The starting design is a nanobody (VHH) directed at dodecin, a bacterial flavoprotein. Its CDR3 runs along a target strand, CDR2 rests against a neighbouring helix, and CDR1 touches the strand farther along. Structures and outcomes alike are computed here, and none is measured.

Target sequence: MDRVYKKIEIVGISNKSFEDAVKNAIEKASKSLHGLAWFEITEQHGRIDNGKIAEFQVVLKVAFKLDE

Starting nanobody: EVQLLESGGGLVQPGGSLRLSCAASGRTSGLQSMGWFRQAPGKGREFVATIATSLDLTYYGDSVKGRFTISRDNSKNTAYLQMNSLRAEDTAVYYCAAGRGILFDDDAEDAVAYWGQGTQVTVSS

A model of the two together, with the target as the first chain:
């Protein structure tokens, strides 16, 4: 069978780091989707509150194999 | 375009160690990861390890987790794979792989943007 992948865009959020935001997003996506193979980081944002970074935000495009 | 120059590899006894290197040159600014896949005789390519180029993210294949460590030196655009506690089943050609995304599964070979030439690792008593 020819290989076909679907890509979805998701946003990861963390109050700790961009790395944790990525891990949160991938972990959550893995619970509802299977066959996750790679992801691309497309955006990194932060929310500032009282002069401090309150949130680290990452936008990912996650690729997973399309099931038969 | 990007060129991947691999080094390291060779023959080692079980329980031994080897370190692979992969240096990237050219237009590397679009790469998000470097890592390795490996291919044993008669088998498909297997994901080994990946490291993100700009974040502290690493992923390992289940068969090497705890024994192999991937690292990078951004000043040299180089990734390293430290392979410890080597076993006969680690015998394979190891291919450096660079992607415009973070590659963390066997299927991610389809998203590899650039491949190295491959380096033979042989674990034999």
């Amino acid at each position: 069978m020819d290989r076909v992948y679907k890509k979805i865009e998701i946003v990861g959020i963390s109050n700790k780091s961009f790395e944790d935001a990525v891990k949160n997003a991938i972990e959550k996506a893995s619970k509802s989707l299977h066959g996750l193979a790679w992801f691309e980081i497309t955006e990194q944002h932060g929310r500032i509150d009282n002069g401090k970074i309150a949130e680290f935000q990452v936008v990912l495009k996650v690729a997973f194999k399309l099931d038969e | 375009e990007v060129q991947l120059l691999e080094s390291g590899g060779g023959l080692v006894q079980p329980g031994g160690s080897l370190r692979l290197s992969c240096a990237a040159s050219g237009r590397t600014s679009g790469l998000q990861s470097m890592g390795w896949f490996r291919q044993a005789p008669g088998k498909g390519r297997e994901f080994v390890a990946t490291i993100a180029t700009s974040l502290d993210l690493t992923y390992y294949g289940d068969s090497v987790k705890g024994r192999f460590t991937i690292s990078r030196d951004n000043s040299k655009n180089t990734a390293y794979l430290q392979m410890n506690s080597l076993r006969a089943e680690d015998t394979a050609v190891y291919y450096c792989a660079a992607g415009r995304g973070i590659l963390f599964d066997d299927d991610a070979e389809d998203a590899v943007a650039y491949w190295g030439q491959g380096t033979q690792v042989t674990v034999s008593s």

Numbering is sequential along each chain rather than following an antibody scheme. In the nanobody's CDR3, Ile102 and Phe104 pair backbones with target Phe39 and Ala37, Ala108 and Ala111 lie against target Trp38, and Asp107 and Asp110 form salt bridges with target Lys65 and Arg3. From CDR2, Leu55, Asp56 and Leu57 meet the helix around target Glu19, while Tyr59 leans on target Phe39. CDR1 residue Gln32 hydrogen-bonds to the backbone of target Ile41.

Every replacement is in the nanobody. Each trial is compared with the template, the best design so far.

The first trial, D56Y + R100G + D107E, underperforms in silico. In CDR2, Tyr56 loses the backbone hydrogen bond to target Glu19. In CDR3, Glu107 keeps the salt bridge to target Lys65 but no longer packs against target Tyr5, and position 100 only grazes the target either way. Either loss could account for the result.

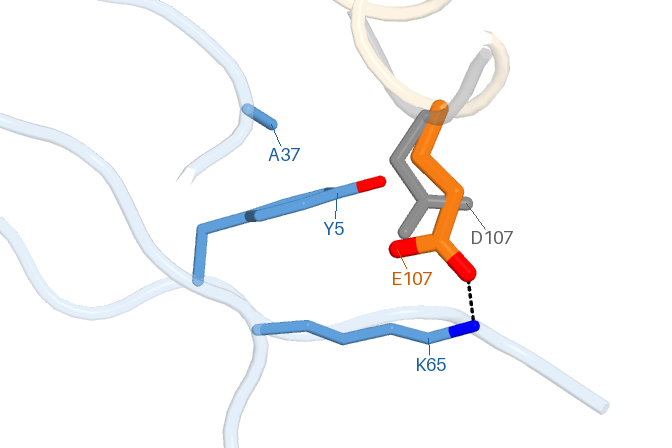
D107E near target Tyr5, Ala37 and Lys65, with the old side chain gray, the new one orange and target residues blue. Here and below, any dashes link polar atoms that lie close in one sampled model; the discussion ignores those that don't recur across predictions.

D56S + F104I + D106S is superior by the score and becomes the template. Ser56 preserves the contacts with target Glu19 while removing a negative charge beside it, which may ease repulsion. Ile104 covers less of the strand than phenylalanine but stays paired with target Ala37, and position 106 has no steady contact. The gain belongs to the three together.

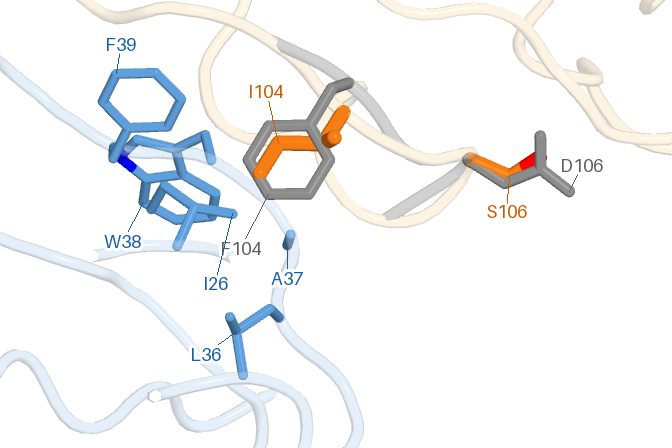
F104I and D106S with target Leu36, Ala37, Trp38 and Phe39.

S56Y + D105F + D110W is predicted to be severely damaging. Tyr56 stops packing on target Glu19, and Phe105 shifts its packing from target Ala37 to Leu36. Trp110 still lies against target Tyr5, but gives up the hydrogen bond to it and the salt bridge to target Arg3. Aromatic bulk seems a poor substitute for those polar links.

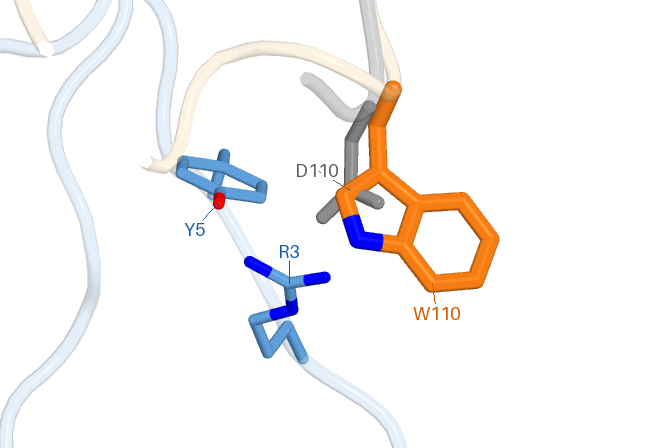
D110W beside target Arg3 and Tyr5.

L55A + A108K is far inferior by the score. Leu55 reaches target Phe18, Glu19 and Ile41, bridging helix and strand; alanine is too short to do so, and neighbouring Ser56 lets go as well. Lys108 abandons target Trp38. Both replacements remove nonpolar packing, a likely source of the loss.

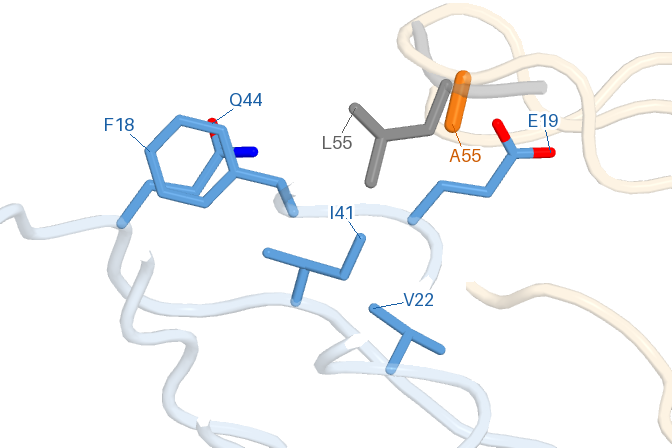
L55A with target Phe18, Glu19, Val22 and Ile41.

G30S is predicted to be tolerated, with no real change. Neither residue at this CDR1 position makes steady contact with the target, and the template keeps glycine.

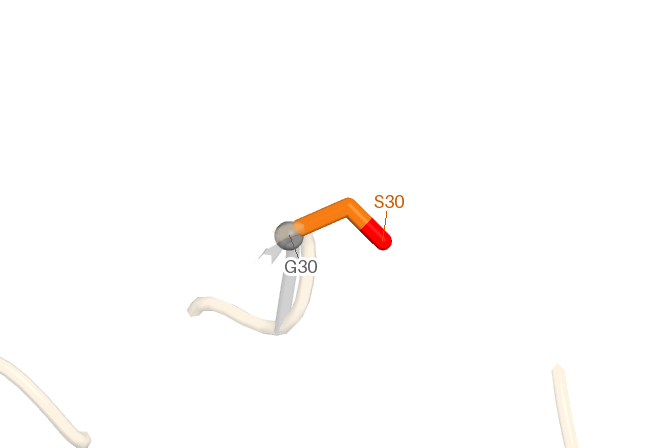
G30S, with no target residue close enough to draw.

Q32M + Y59W + D110G underperforms in silico. Met32 retains the packing but lacks the amide that bonds to the backbone of target Ile41, while Trp59 sits on target Phe39 as tyrosine does. Gly110 surrenders its links to target Arg3 and Tyr5. The nanobody's Glu109 picks up a salt bridge to that arginine, apparently without making up the difference.

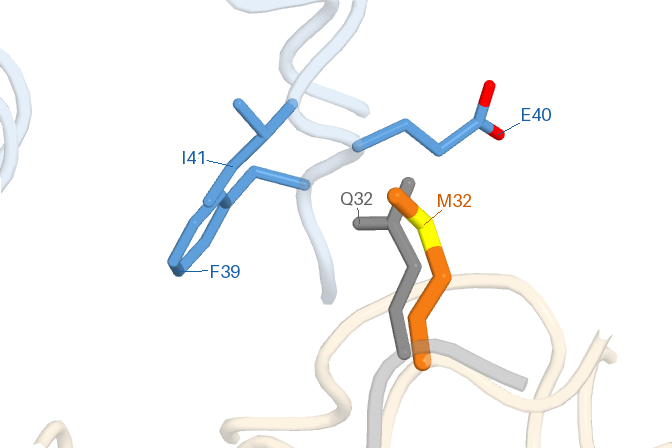
Q32M near target Phe39, Glu40 and Ile41.

D105S is predicted to be advantageous and enters the template. Serine keeps the backbone pairing with target Ala37 and trades packing there for a hydrogen bond to the backbone of target Leu36. A small hydroxyl can donate a hydrogen bond where a carboxylate cannot, which plausibly explains the gain.

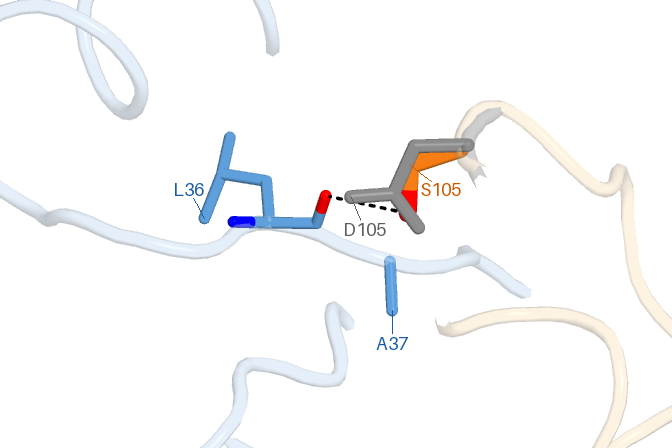
D105S beside target Leu36 and Ala37.

S56G + A108T + A111I underperforms by a wide margin in silico. Gly56 only brushes target Glu19. Thr108 leaves target Trp38 to hydrogen-bond with target Tyr5, while Ile111 stays on the tryptophan. Nearby, the nanobody's Ser105 and Asp107 lose hydrogen bonds, suggesting that the branched side chains unsettle CDR3.

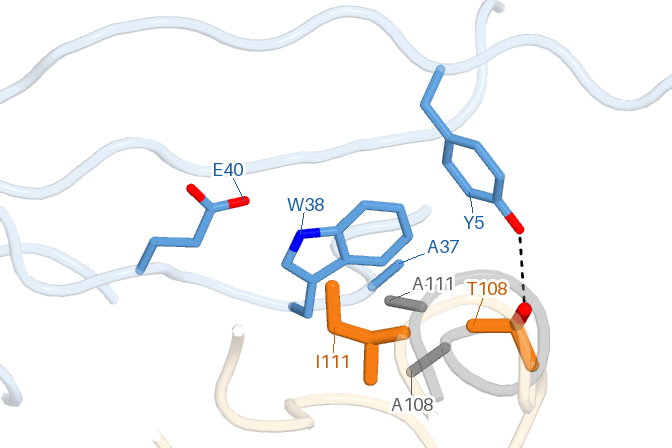
A108T and A111I with target Tyr5, Ala37 and Trp38.

G99A + G101A is superior by the score, and both are carried forward. Ala101 packs on target Trp38, where glycine merely skims target Phe39 and Glu40. Position 99 makes no steady contact, and the nanobody's Gln32 eases off target Glu40. The new packing may help, as may stiffening CDR3 by removing glycines.

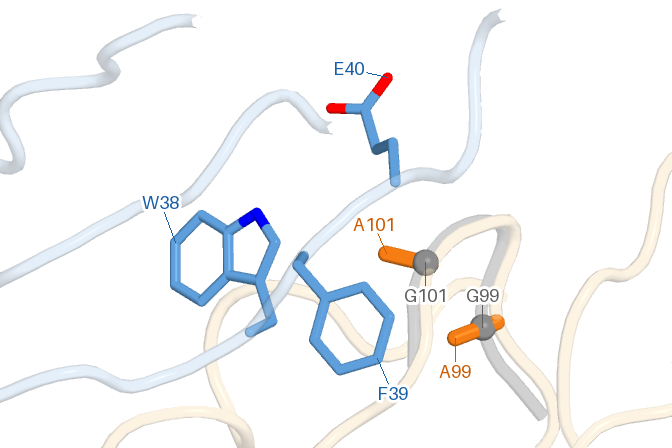
G99A and G101A near target Trp38, Phe39 and Glu40.

L103A comes out level by the score. Either side chain only skirts target Ala37 and Trp38, so this CDR3 position seems to contribute little directly. Leucine stays in the template.

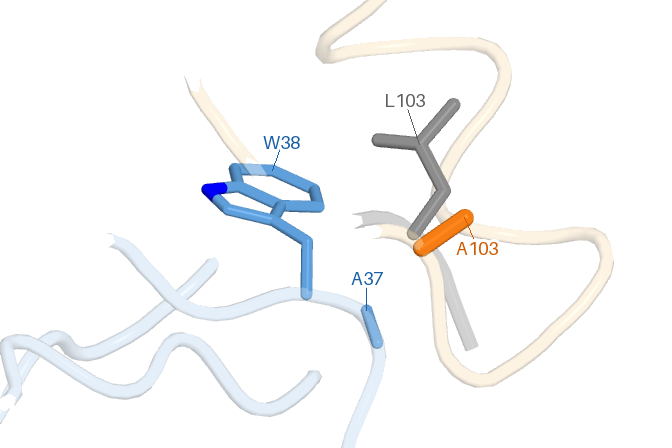
L103A near target Ala37 and Trp38.

L103N + I104M + D110L is predicted to be heavily damaging. Asn103 remains peripheral, and Met104 reproduces the isoleucine's contacts. Leu110 packs on target Tyr5 and Trp38 but forfeits the salt bridge to target Arg3, and the nanobody's Asp107 loses its bridge to target Lys65. The missing charge pairs are the likeliest cause.

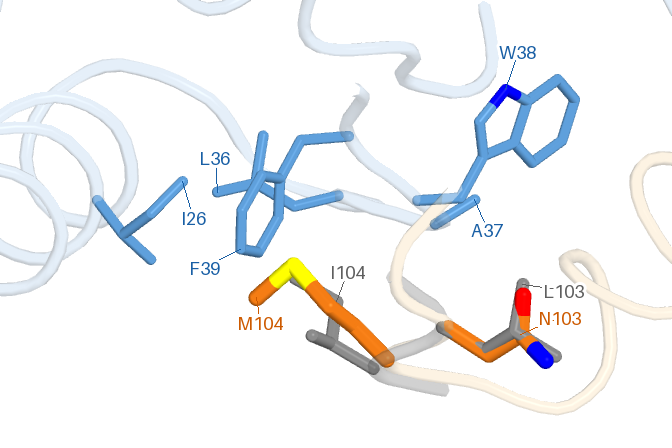
L103N and I104M with target Leu36, Ala37, Trp38 and Phe39.

Q32I + S105H + A108M is greatly inferior by the score. The model cannot place this nanobody reliably, so its contacts cannot explain the result. In the template, positions 32 and 105 hydrogen-bond to the target backbone, and Ala108 rests on target Trp38.

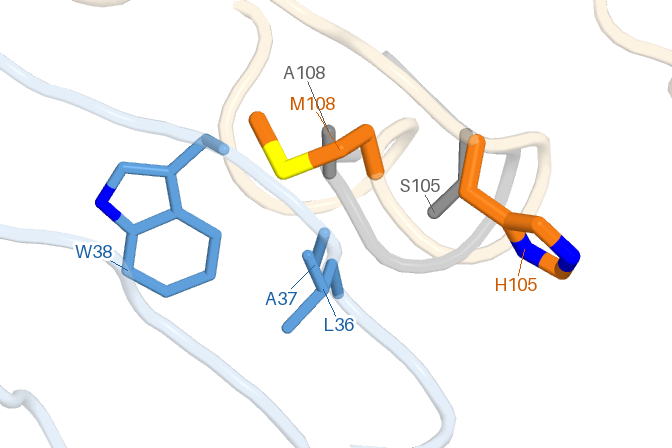
S105H and A108M near target Leu36, Ala37 and Trp38.

Q32L + A101Q + I102L underperforms severely in silico. Gln101 reaches target Trp38 and Glu40, and Leu102 keeps its pairing with target Phe39. However, nanobody positions 32, 55 and 102 all lose hold of target Ile41, which suggests that enclosing this hydrophobic residue matters.

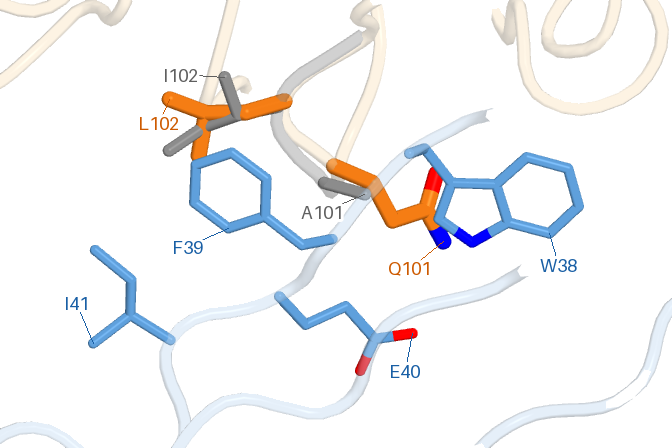
A101Q and I102L with target Trp38, Phe39, Glu40 and Ile41.

A101G + I104V + S105D is predicted to be damaging. Val104 keeps the isoleucine's contacts. The other replacements restore starting residues, removing the packing of position 101 on target Trp38 and the hydrogen bond from position 105 to target Leu36. This agrees with the earlier gains at those sites.

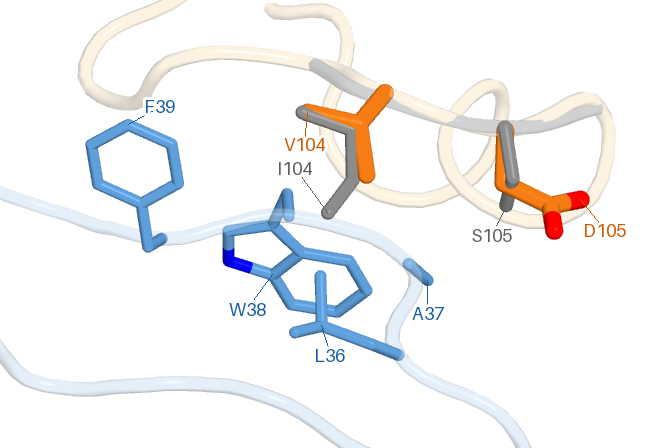
I104V and S105D beside target Leu36, Ala37, Trp38 and Phe39.

Y59R + D107K is much inferior by the score. Arg59 gives up the aromatic packing on target Phe39. Lys107 keeps the backbone hydrogen bond to target Tyr5 but puts a positive charge against target Lys65, probably turning attraction into repulsion.

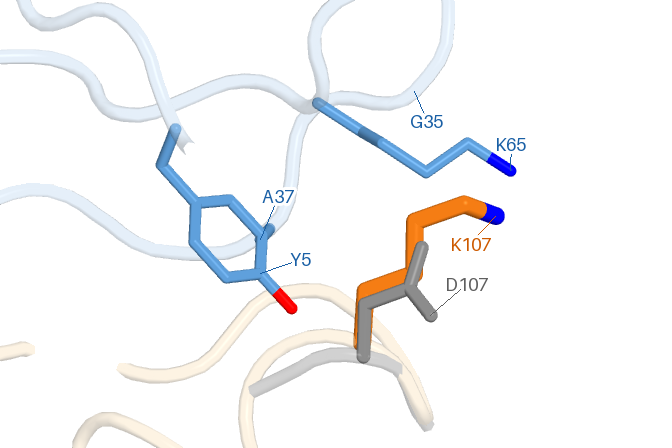
D107K with target Tyr5, Gly35, Ala37 and Lys65.

S105G underperforms in silico. Without the hydroxyl, the hydrogen bond to target Leu36 disappears, and the nanobody's Asp107 and Ala108 lose packing on target Tyr5 and Trp38. Since both glycine and aspartate trail serine, its advantage seems to lie in that bond, beyond simply being small and uncharged.

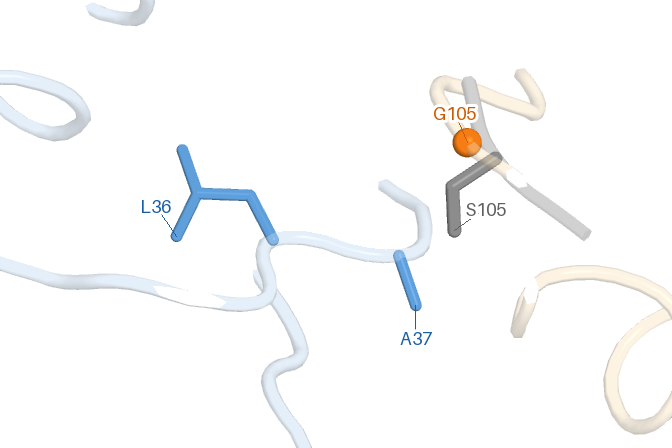
S105G near target Leu36 and Ala37.

I104L is predicted to be tolerated, neither gaining nor losing. Leucine keeps the pairing with target Ala37 and the same packing, and also reaches target Trp38. The site appears to accept either shape, and the template retains isoleucine.

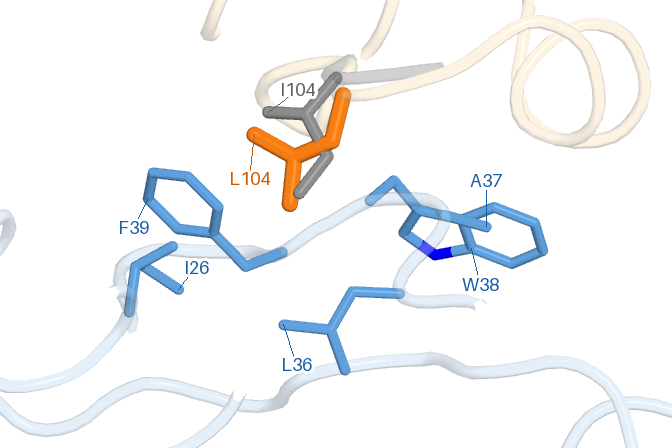
I104L with target Leu36, Ala37, Trp38 and Phe39.

L57K + I102Y + L103V is predicted to be deeply damaging. No dependable binding arrangement emerges, so any reason is conjecture. Lys57 would bring a positive charge near target Val22 and Lys23, and Tyr102 might crowd target Phe39 and Ile41. Position 103 is marginal in the template.

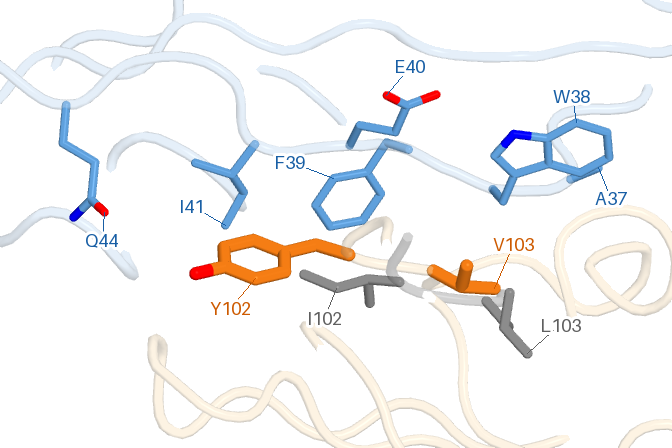
I102Y and L103V, laid onto the template's pose, near target Trp38, Phe39 and Ile41.

The best design overall carries D56S + G99A + G101A + F104I + D105S + D106S. It is far superior to the start by the score, and its interface is predicted with confidence.

Final nanobody: EVQLLESGGGLVQPGGSLRLSCAASGRTSGLQSMGWFRQAPGKGREFVATIATSLSLTYYGDSVKGRFTISRDNSKNTAYLQMNSLRAEDTAVYYCAAARAILISSDAEDAVAYWGQGTQVTVSS

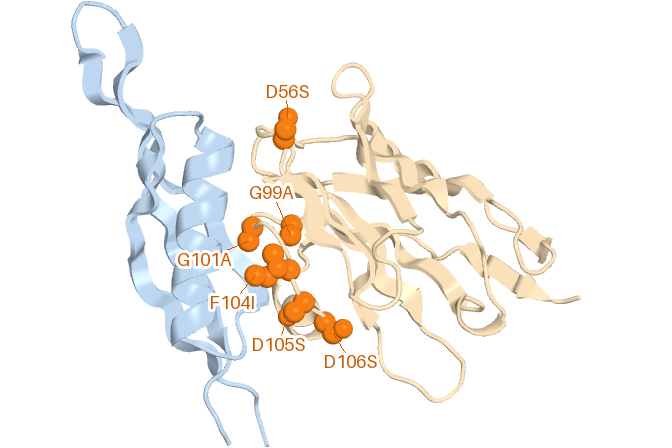
The final complex, with the target pale blue, the nanobody pale orange and side chains that differ from the start as orange spheres.

The predictions favor a binder that pairs its backbone with target Ala37 and Phe39 and covers the surrounding nonpolar surface. In the nanobody, that means isoleucine at 102, isoleucine or leucine at 104, and small alanines at 101, 108 and 111 against target Trp38. Leu55 and Leu57 cover the target helix, with Ser56 beside target Glu19 and an aromatic residue at 59 on target Phe39.

Polar anchors complete the favored interface: the nanobody's Gln32 and Ser105 bond to the backbones of target Ile41 and Leu36, and its Asp107 and Asp110 pair with target Lys65 and Arg3. Nanobody positions 30 and 103 accept the small residues tried singly.

The predictions argue against removing or reversing those acidic charges, shortening the nanobody's Leu55, enlarging its Ala108, or losing the hydroxyl at 105. Only the last is tested alone; the other cautions are inferred from replacements made in combination.